Student: What surface does this nanobody cover on its target, the SCP2 sterol-binding domain-containing protein from a Thermoleophilaceae bacterium?

The target is MKPLVGRVVRFVSRRIAAADRERLERALRGPLRRRAVLWTLFGAMPRFIRRRALERENIVVEWRITGRPDGRDDVRQLVIGDGAAAVLEGEPHEADLILTLSGVDFLLVATGNAMGPALFVSGALELEGDPWLAMRLPRIFGAPGPPRERRPTA

The starting nanobody is QVQLQESGGGLVQAGGSLRLSCTYSGQAFVIVAMGWFRQAPGKERETVATIYWRNGKTQYADAVKGRFTISRDNAKDTVYLEMNSLKPEDTAVYYCASLTIEPDGSLTINWGQGTQVTVSS

Predicted starting complex, target first:
């Protein structure tokens, strides 16, 4: 990541960390701002996928982002395969994993201010499909701390 | 730490049936799912069947749909894999696995030692 982009990312992450949840919810209630934020987050998502994952993975991860005033979800699919990744609108493919969470929680996770497993435990994140794939997501995006595998005790 | 023990493997004729059991013990903080994987010689380990812990939903590999059933018995801390209409290509070492979230928020897969299933022609 270029040094200037890294500074901007860290600045945005700190600003999100400092904001209380109610303020973030109000900020994302406006449909134009919500659309711009989601466009930015999903547009950037393929750039954070590690090269090894691009070469090894053949998966479809569907994101269902809740919290629209009209009760509908914003749906996007991350498609990884054949050395490439793209984010597509809607659900053109059968997904291997479906992740459902609010716009605020997605923003918090995307900026490093919330952890997916904690959101799952609290019920703020729902999983459908292949949960073993969910375990690989931190390595796919290069997040710190790869999932632990424990060998059977003798 | 969660410990898993498989049993029920063996030799069976094609078209036959087996039931695998996986008893889990130890401390489990949050179980996301449990499942069965298999690995044939020279092949990568593959998912066979999964059961989500919170809602009991199940998922199967295409190759075993309609023939295999995963279930759980909470009273016995046991997950089962009922395998019917077995084929020679089902021959593999079968592993039980659990996906857990630890108190520190980390994800952990716990593996059993495996049980051999051999399906003869």
């Amino acid at each position: 990541m270029k040094p200037l982009v890294g500074r901007v990312v860290r600045f945005v992450s700190r600003r999100i960390a400092a904001a209380d949840r109610e303020r973030l919810e109000r900020a994302l209630r406006g449909p134009l701002r919500r659309r711009a934020v989601l466009w930015t987050l999903f547009g950037a998502m393929p750039r954070f996928i590690r090269r090894r994952a691009l070469e090894r993975e053949n998966i479809v991860v569907e994101w269902r982002i809740t919290g629209r005033p009209d009760g509908r979800d914003d749906v996007r699919q991350l498609v990884i395969g054949d050395g490439a990744a793209a984010v597509l609108e809607g659900e053109p493919h059968e997904a291997d994993l479906i992740l459902t969470l609010s716009g605020v929680d997605f923003l918090l996770v995307a900026t490093g201010n919330a952890m997916g497993p904690a959101l799952f435990v609290s019920g703020a994140l729902e999983l459908e499909g292949d949960p073993w794939l969910a375990m690989r997501l931190p390595r796919i995006f290069g997040a710190p701390g790869p999932p632990r595998e424990r060998r059977p005790t003798a | 730490q969660v410990q898993l023990q498989e049993s029920g493997g063996g030799l069976v004729q094609a078209g036959g049936s087996l039931r695998l059991s996986c008893t889990y013990s130890g401390q489990a903080f949050v179980i996301v799912a449990m499942g069965w994987f298999r690995q044939a010689p020279g092949k990568e380990r593959e998912t066979v069947a999964t059961i989500y812990w919170r809602n009991g939903k199940t998922q199967y590999a295409d190759a075993v749909k309609g023939r295999f059933t995963i279930s759980r018995d909470n009273a016995k801390d046991t997950v089962y894999l009922e395998m019917n209409s077995l084929k020679p290509e089902d021959t593999a070492v079968y592993y039980c696995a659990s996906l857990t979230i630890e108190p520190d928020g980390s994800l952990t897969i716990n593996w059993g030692q495996g049980t051999q299933v051999t399906v003869s022609s």

Tutor: It covers a largely hydrophobic patch formed by the target's helical residues P117, F120, V121, P131, W132 and M135, along with the stretch from L127 to G129. Numbering is sequential along each chain, rather than by an antibody scheme. All structures and binding outcomes here are computer predictions, not measurements.

Student: What does Y52I/A97V do in the first round?

Tutor: Predicted binding is about the same, so the start remains the working design. In CDR2, isoleucine keeps the tyrosine's contacts with target L127 and P131 but loses E128 and G129, including a hydrogen bond to the G129 backbone. In CDR3, valine touches target W132 as alanine does. The changes may offset each other, or both may matter little.

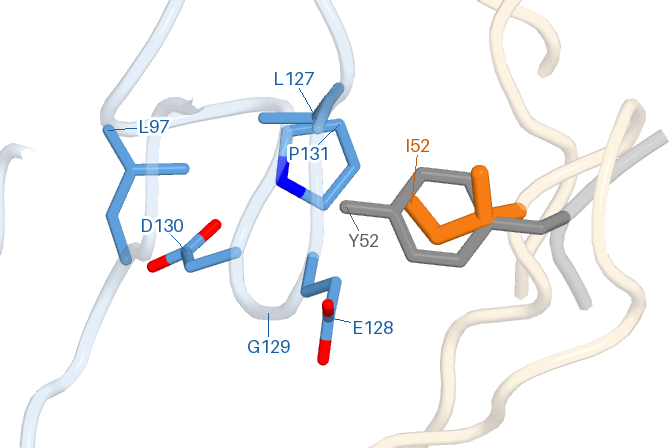
Y52I is shown beside target L127, G129 and P131, with the old side chain gray, the new one orange and target residues blue. Here and below, any dashes link polar atoms that lie close in one sampled model; only those that persist from model to model count as bonds in the text.

Student: What about V30F in CDR1?

Tutor: This is expected to be a stronger binder and becomes the working design. Valine reaches only target V121, while phenylalanine also meets F120. The larger ring probably buries more of this hydrophobic surface.

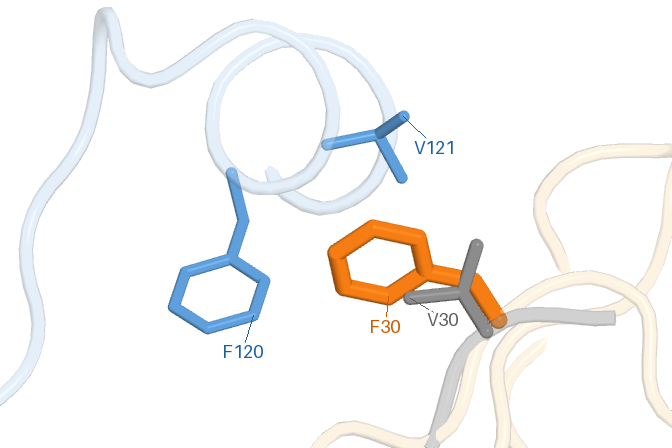
V30F is shown with target F120 and V121.

Student: How does V32W/R54V fare?

Tutor: It is computed to be highly unfavorable. Beforehand, V32 in CDR1 and R54 in CDR2 both rest against target F120, and the arginine hydrogen-bonds to the backbone of F120 and V121. The variant cannot be placed reliably on the target, so crowding by tryptophan and lost hydrogen bonds are only possible explanations.

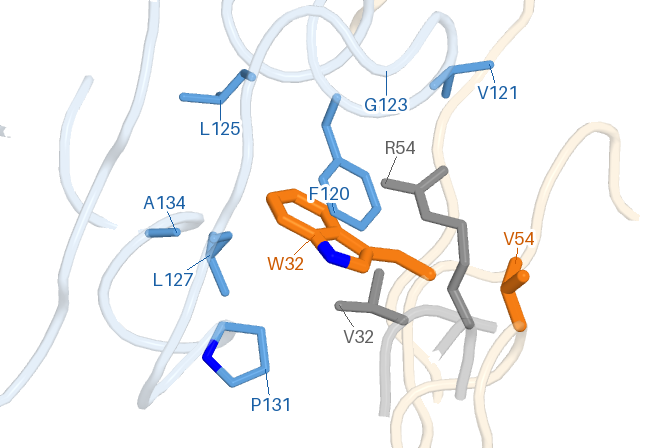
V32W/R54V is shown near target F120, V121 and L127.

Student: And K57H/L107D?

Tutor: A weaker binder is expected. Histidine gives up the CDR2 lysine's salt bridge to target E128, and binder R54 loses its bond to the target's F120 backbone. In CDR3, aspartate replaces leucine against target M135 and also touches P117. A charge on that nonpolar surface may be costly, though its effect isn't isolated.

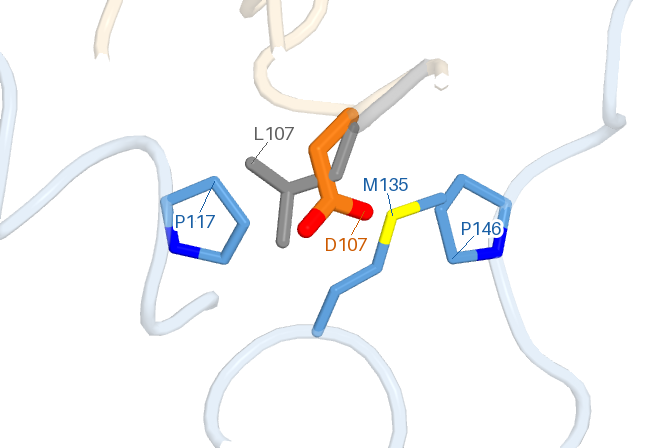
L107D is shown by target P117 and M135, with the old binder overlaid on the new pose.

Student: What happens with R54I/S98Y?

Tutor: The result is expected to be a much weaker binder. Isoleucine cannot supply arginine's hydrogen bonds and finds no lasting contact, while CDR3 position 98 only grazes target W132 with either residue. Binder I109 also leaves W132. Losing the arginine plausibly contributes, and a new salt bridge from binder E102 to target R150 doesn't rescue the pair.

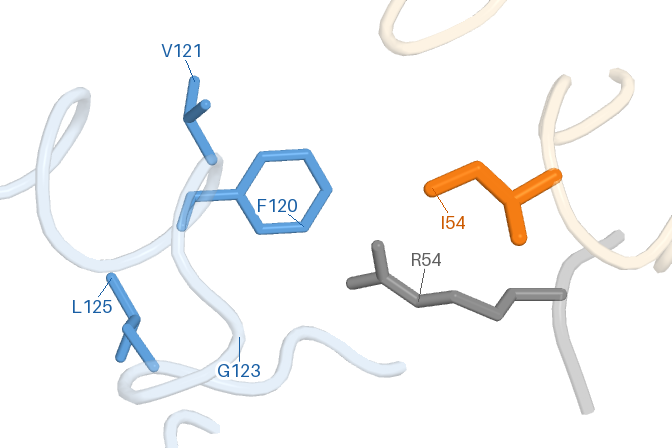
R54I is shown with target F120, V121, G123 and L125.

Student: What comes of L99I/T100V in CDR3?

Tutor: The pair is computed to be favorable, and both changes carry forward. Position 99 still touches target P131, W132 and M135, and position 100 still has no stable partner. Elsewhere, binder L107 and I109 gain target P147, and L107 forms a backbone-to-backbone hydrogen bond with target R148, while binder T50 and I109 stop packing against W132. The loop may settle differently, but neither change can take sole credit.

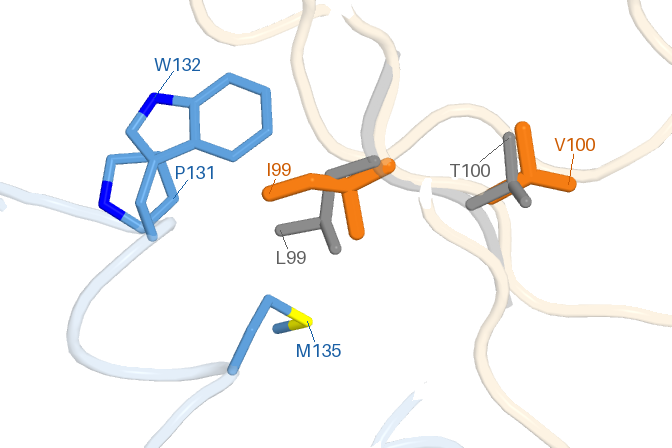
L99I/T100V is shown near target P131, W132 and M135, with the old binder overlaid on the new pose.

Student: And T108Y, further along that loop?

Tutor: That is computed to be unfavorable. Threonine touches target R150, and tyrosine adds R148, while binder N110 and W111 also pick up contacts. However, binder L107 and I109 both lose target P147, which may outweigh those gains.

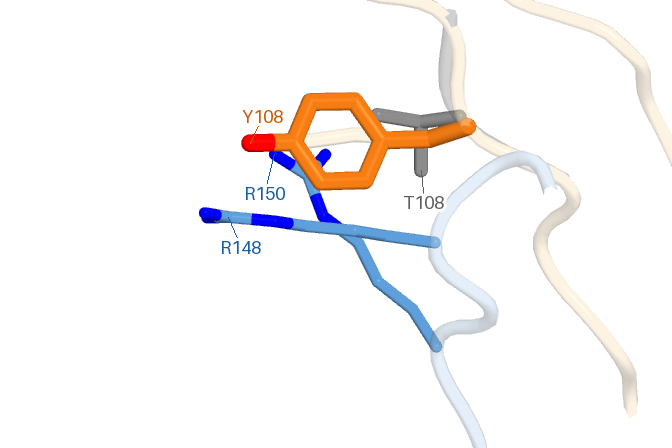
T108Y is shown with target R148 and R150.

Student: What does Y52W do?

Tutor: It is expected to give a weaker binder. Tryptophan retains the contacts with target L127, G129 and P131, keeps the hydrogen bond to G129, and adds F120. The contacts don't explain this result.

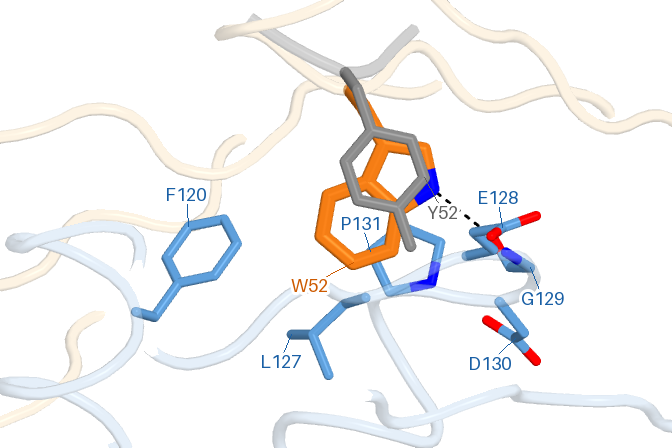
Y52W is shown among target F120, L127, G129 and P131.

Student: How about T50V in CDR2?

Tutor: This change is computed to be strongly unfavorable. Threonine lies against target P131 and hydrogen-bonds to W132. Valine touches both, but has a methyl in place of the hydroxyl. Since the shapes are so similar, the missing hydrogen bond is the likely cause.

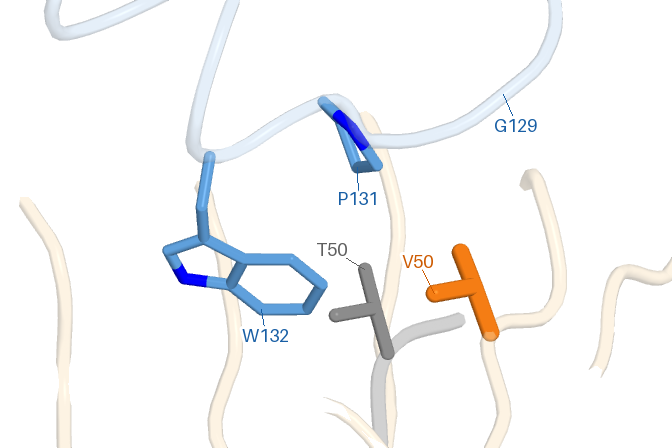
T50V is shown beside target P131 and W132.

Student: Where does I99L/T108Y lead?

Tutor: To a design expected to be a weaker binder. Restored leucine has the same target partners as isoleucine, and tyrosine adds contact with target R148 and a hydrogen bond to R150. Yet binder I109 again loses target P147, echoing T108Y alone. The leucine's own effect remains unclear.

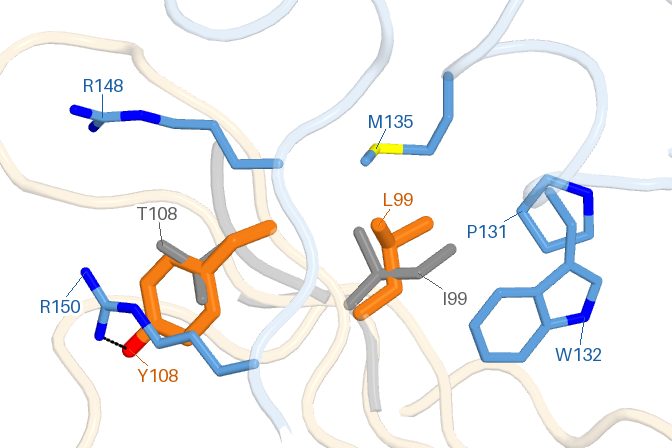
I99L/T108Y is shown with target P131, W132, M135, R148 and R150.

Student: What about L107Y?

Tutor: It is computed to be unfavorable. Leucine touches target P117, M135 and P147 and pairs its backbone with R148. Tyrosine keeps only M135, adding a hydrogen bond to its backbone, and binder R54 loses its hold on target F120. The ring may be too large to sit as leucine does.

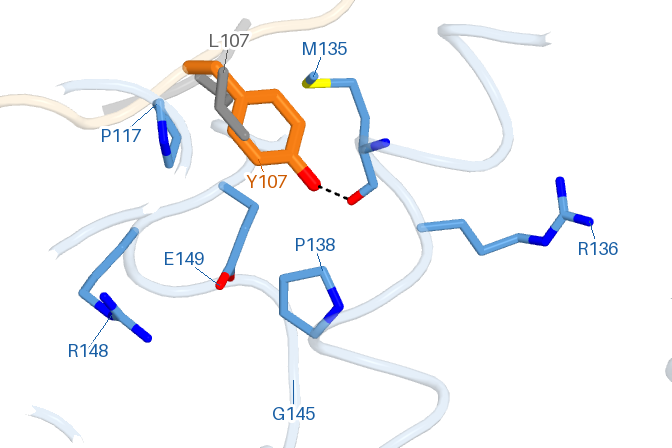
L107Y is shown near target P117, M135 and R148.

Student: And E102D in CDR3?

Tutor: The change is computed to be roughly neutral, so the working design stays. Neither acid contacts the target consistently, which probably explains the tolerance, although binder R54 stops packing against target F120.

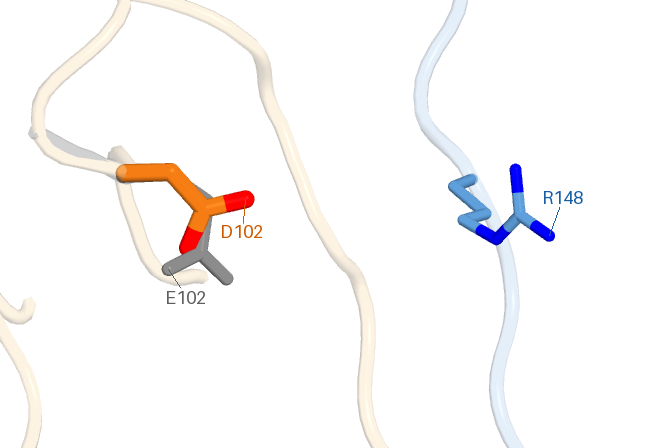
E102D is shown with target R148.

Student: How does V32S/L107I turn out?

Tutor: A far weaker binder is expected. Serine still touches target F120, and isoleucine retains all of leucine's partners, while binder Y52 replaces R54 in packing against F120. These contacts hardly explain so large a drop. A polar serine beside the ring, or isoleucine's different branching, could be responsible.

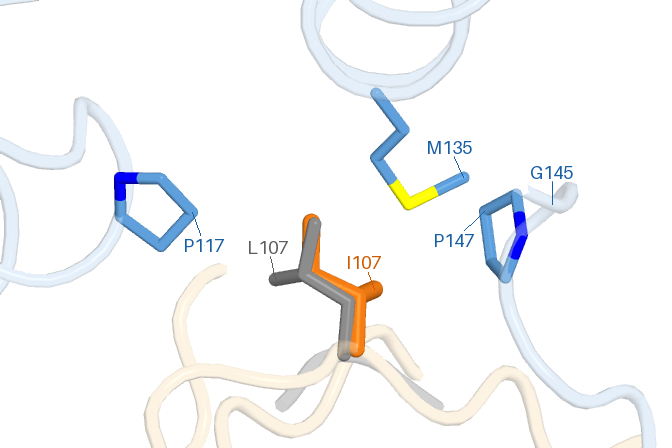
L107I is shown among target P117, M135 and P147.

Student: What does G105Y/T108V do in CDR3?

Tutor: It is expected to be a stronger binder and becomes the working design. Glycine only brushes target P117, whereas tyrosine spreads over M115, P117, A118 and V121. Valine keeps threonine's contact with target R150. The new hydrophobic coverage is a plausible reason, but the two changes aren't separated.

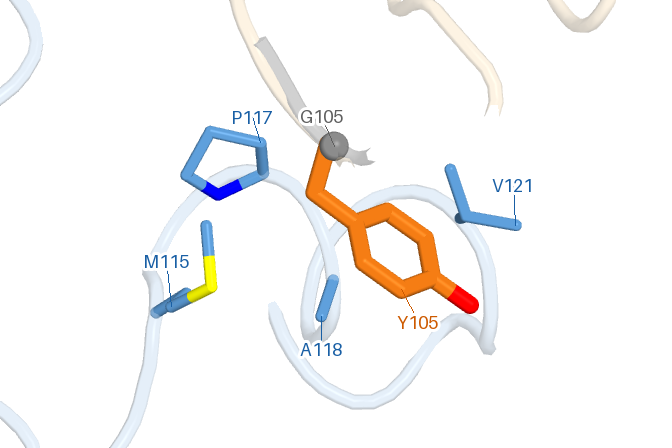
G105Y is shown with target M115, P117, A118 and V121.

Student: And G35Y/N110R?

Tutor: That pair is computed to be very unfavorable. In CDR1, tyrosine presses on target W132, which glycine scarcely reaches, and the binder's framework F37 loses that contact. In CDR3, arginine loses asparagine's faint contact with target R150. Crowding around W132 and repulsion between the arginines are both possible.

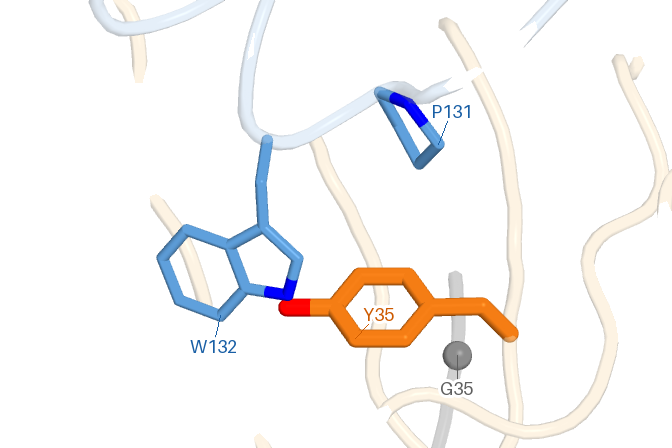
G35Y is shown beside target P131 and W132.

Student: What happens with V108Y?

Tutor: This is expected to be a weaker binder. Tyrosine keeps target R150, and touches and hydrogen-bonds to R148. But binder L107 loses its backbone pairing with R148, and both it and binder I109 leave target P147. The ring seems to gain contacts at its neighbors' expense.

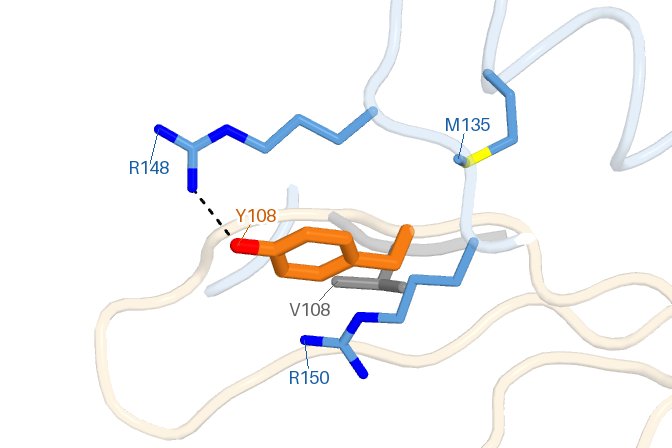
V108Y is shown with target M135, R148 and R150.

Student: Which design is best overall?

Tutor: The one carrying V30F/L99I/T100V/G105Y/T108V. It is expected to be a much stronger binder than the start, and its interface is modelled with confidence.

Its sequence is QVQLQESGGGLVQAGGSLRLSCTYSGQAFFIVAMGWFRQAPGKERETVATIYWRNGKTQYADAVKGRFTISRDNAKDTVYLEMNSLKPEDTAVYYCASIVIEPDYSLVINWGQGTQVTVSS

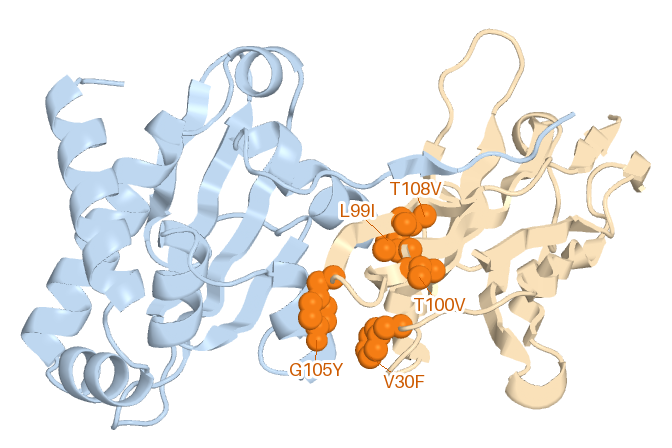
The whole final complex is shown with the target pale blue, the binder pale orange and side chains that differ from the start as orange spheres.

Student: So what does this target want from a binder?

Tutor: The predictions favor hydrophobic coverage of its helical patch. Binder F30 and Y105 lay aromatic rings around target V121, binder V32 meets target F120, and binder F37 and I99 meet target W132.

They also favor well-placed polar groups in CDR2: the T50 hydroxyl bonding to target W132, R54 to the backbone of target F120 and V121, and Y52 to that of target G129, although that last bond is lost without a net penalty in one paired change. In CDR3, they favor leucine at 107, a compact residue at 108 and isoleucine at 109, a stretch that rests on target P147 and pairs backbones with R148 and R150.

They disfavor tyrosine at binder positions 107 and 108, tryptophan at 52, and removing the hydroxyl at 50. On evidence from paired changes only, they also argue against replacing V32 or R54, putting a charge at 107, or adding bulk at 35. Extra contacts at one position are no guarantee of stronger predicted binding, especially when its neighbors lose theirs.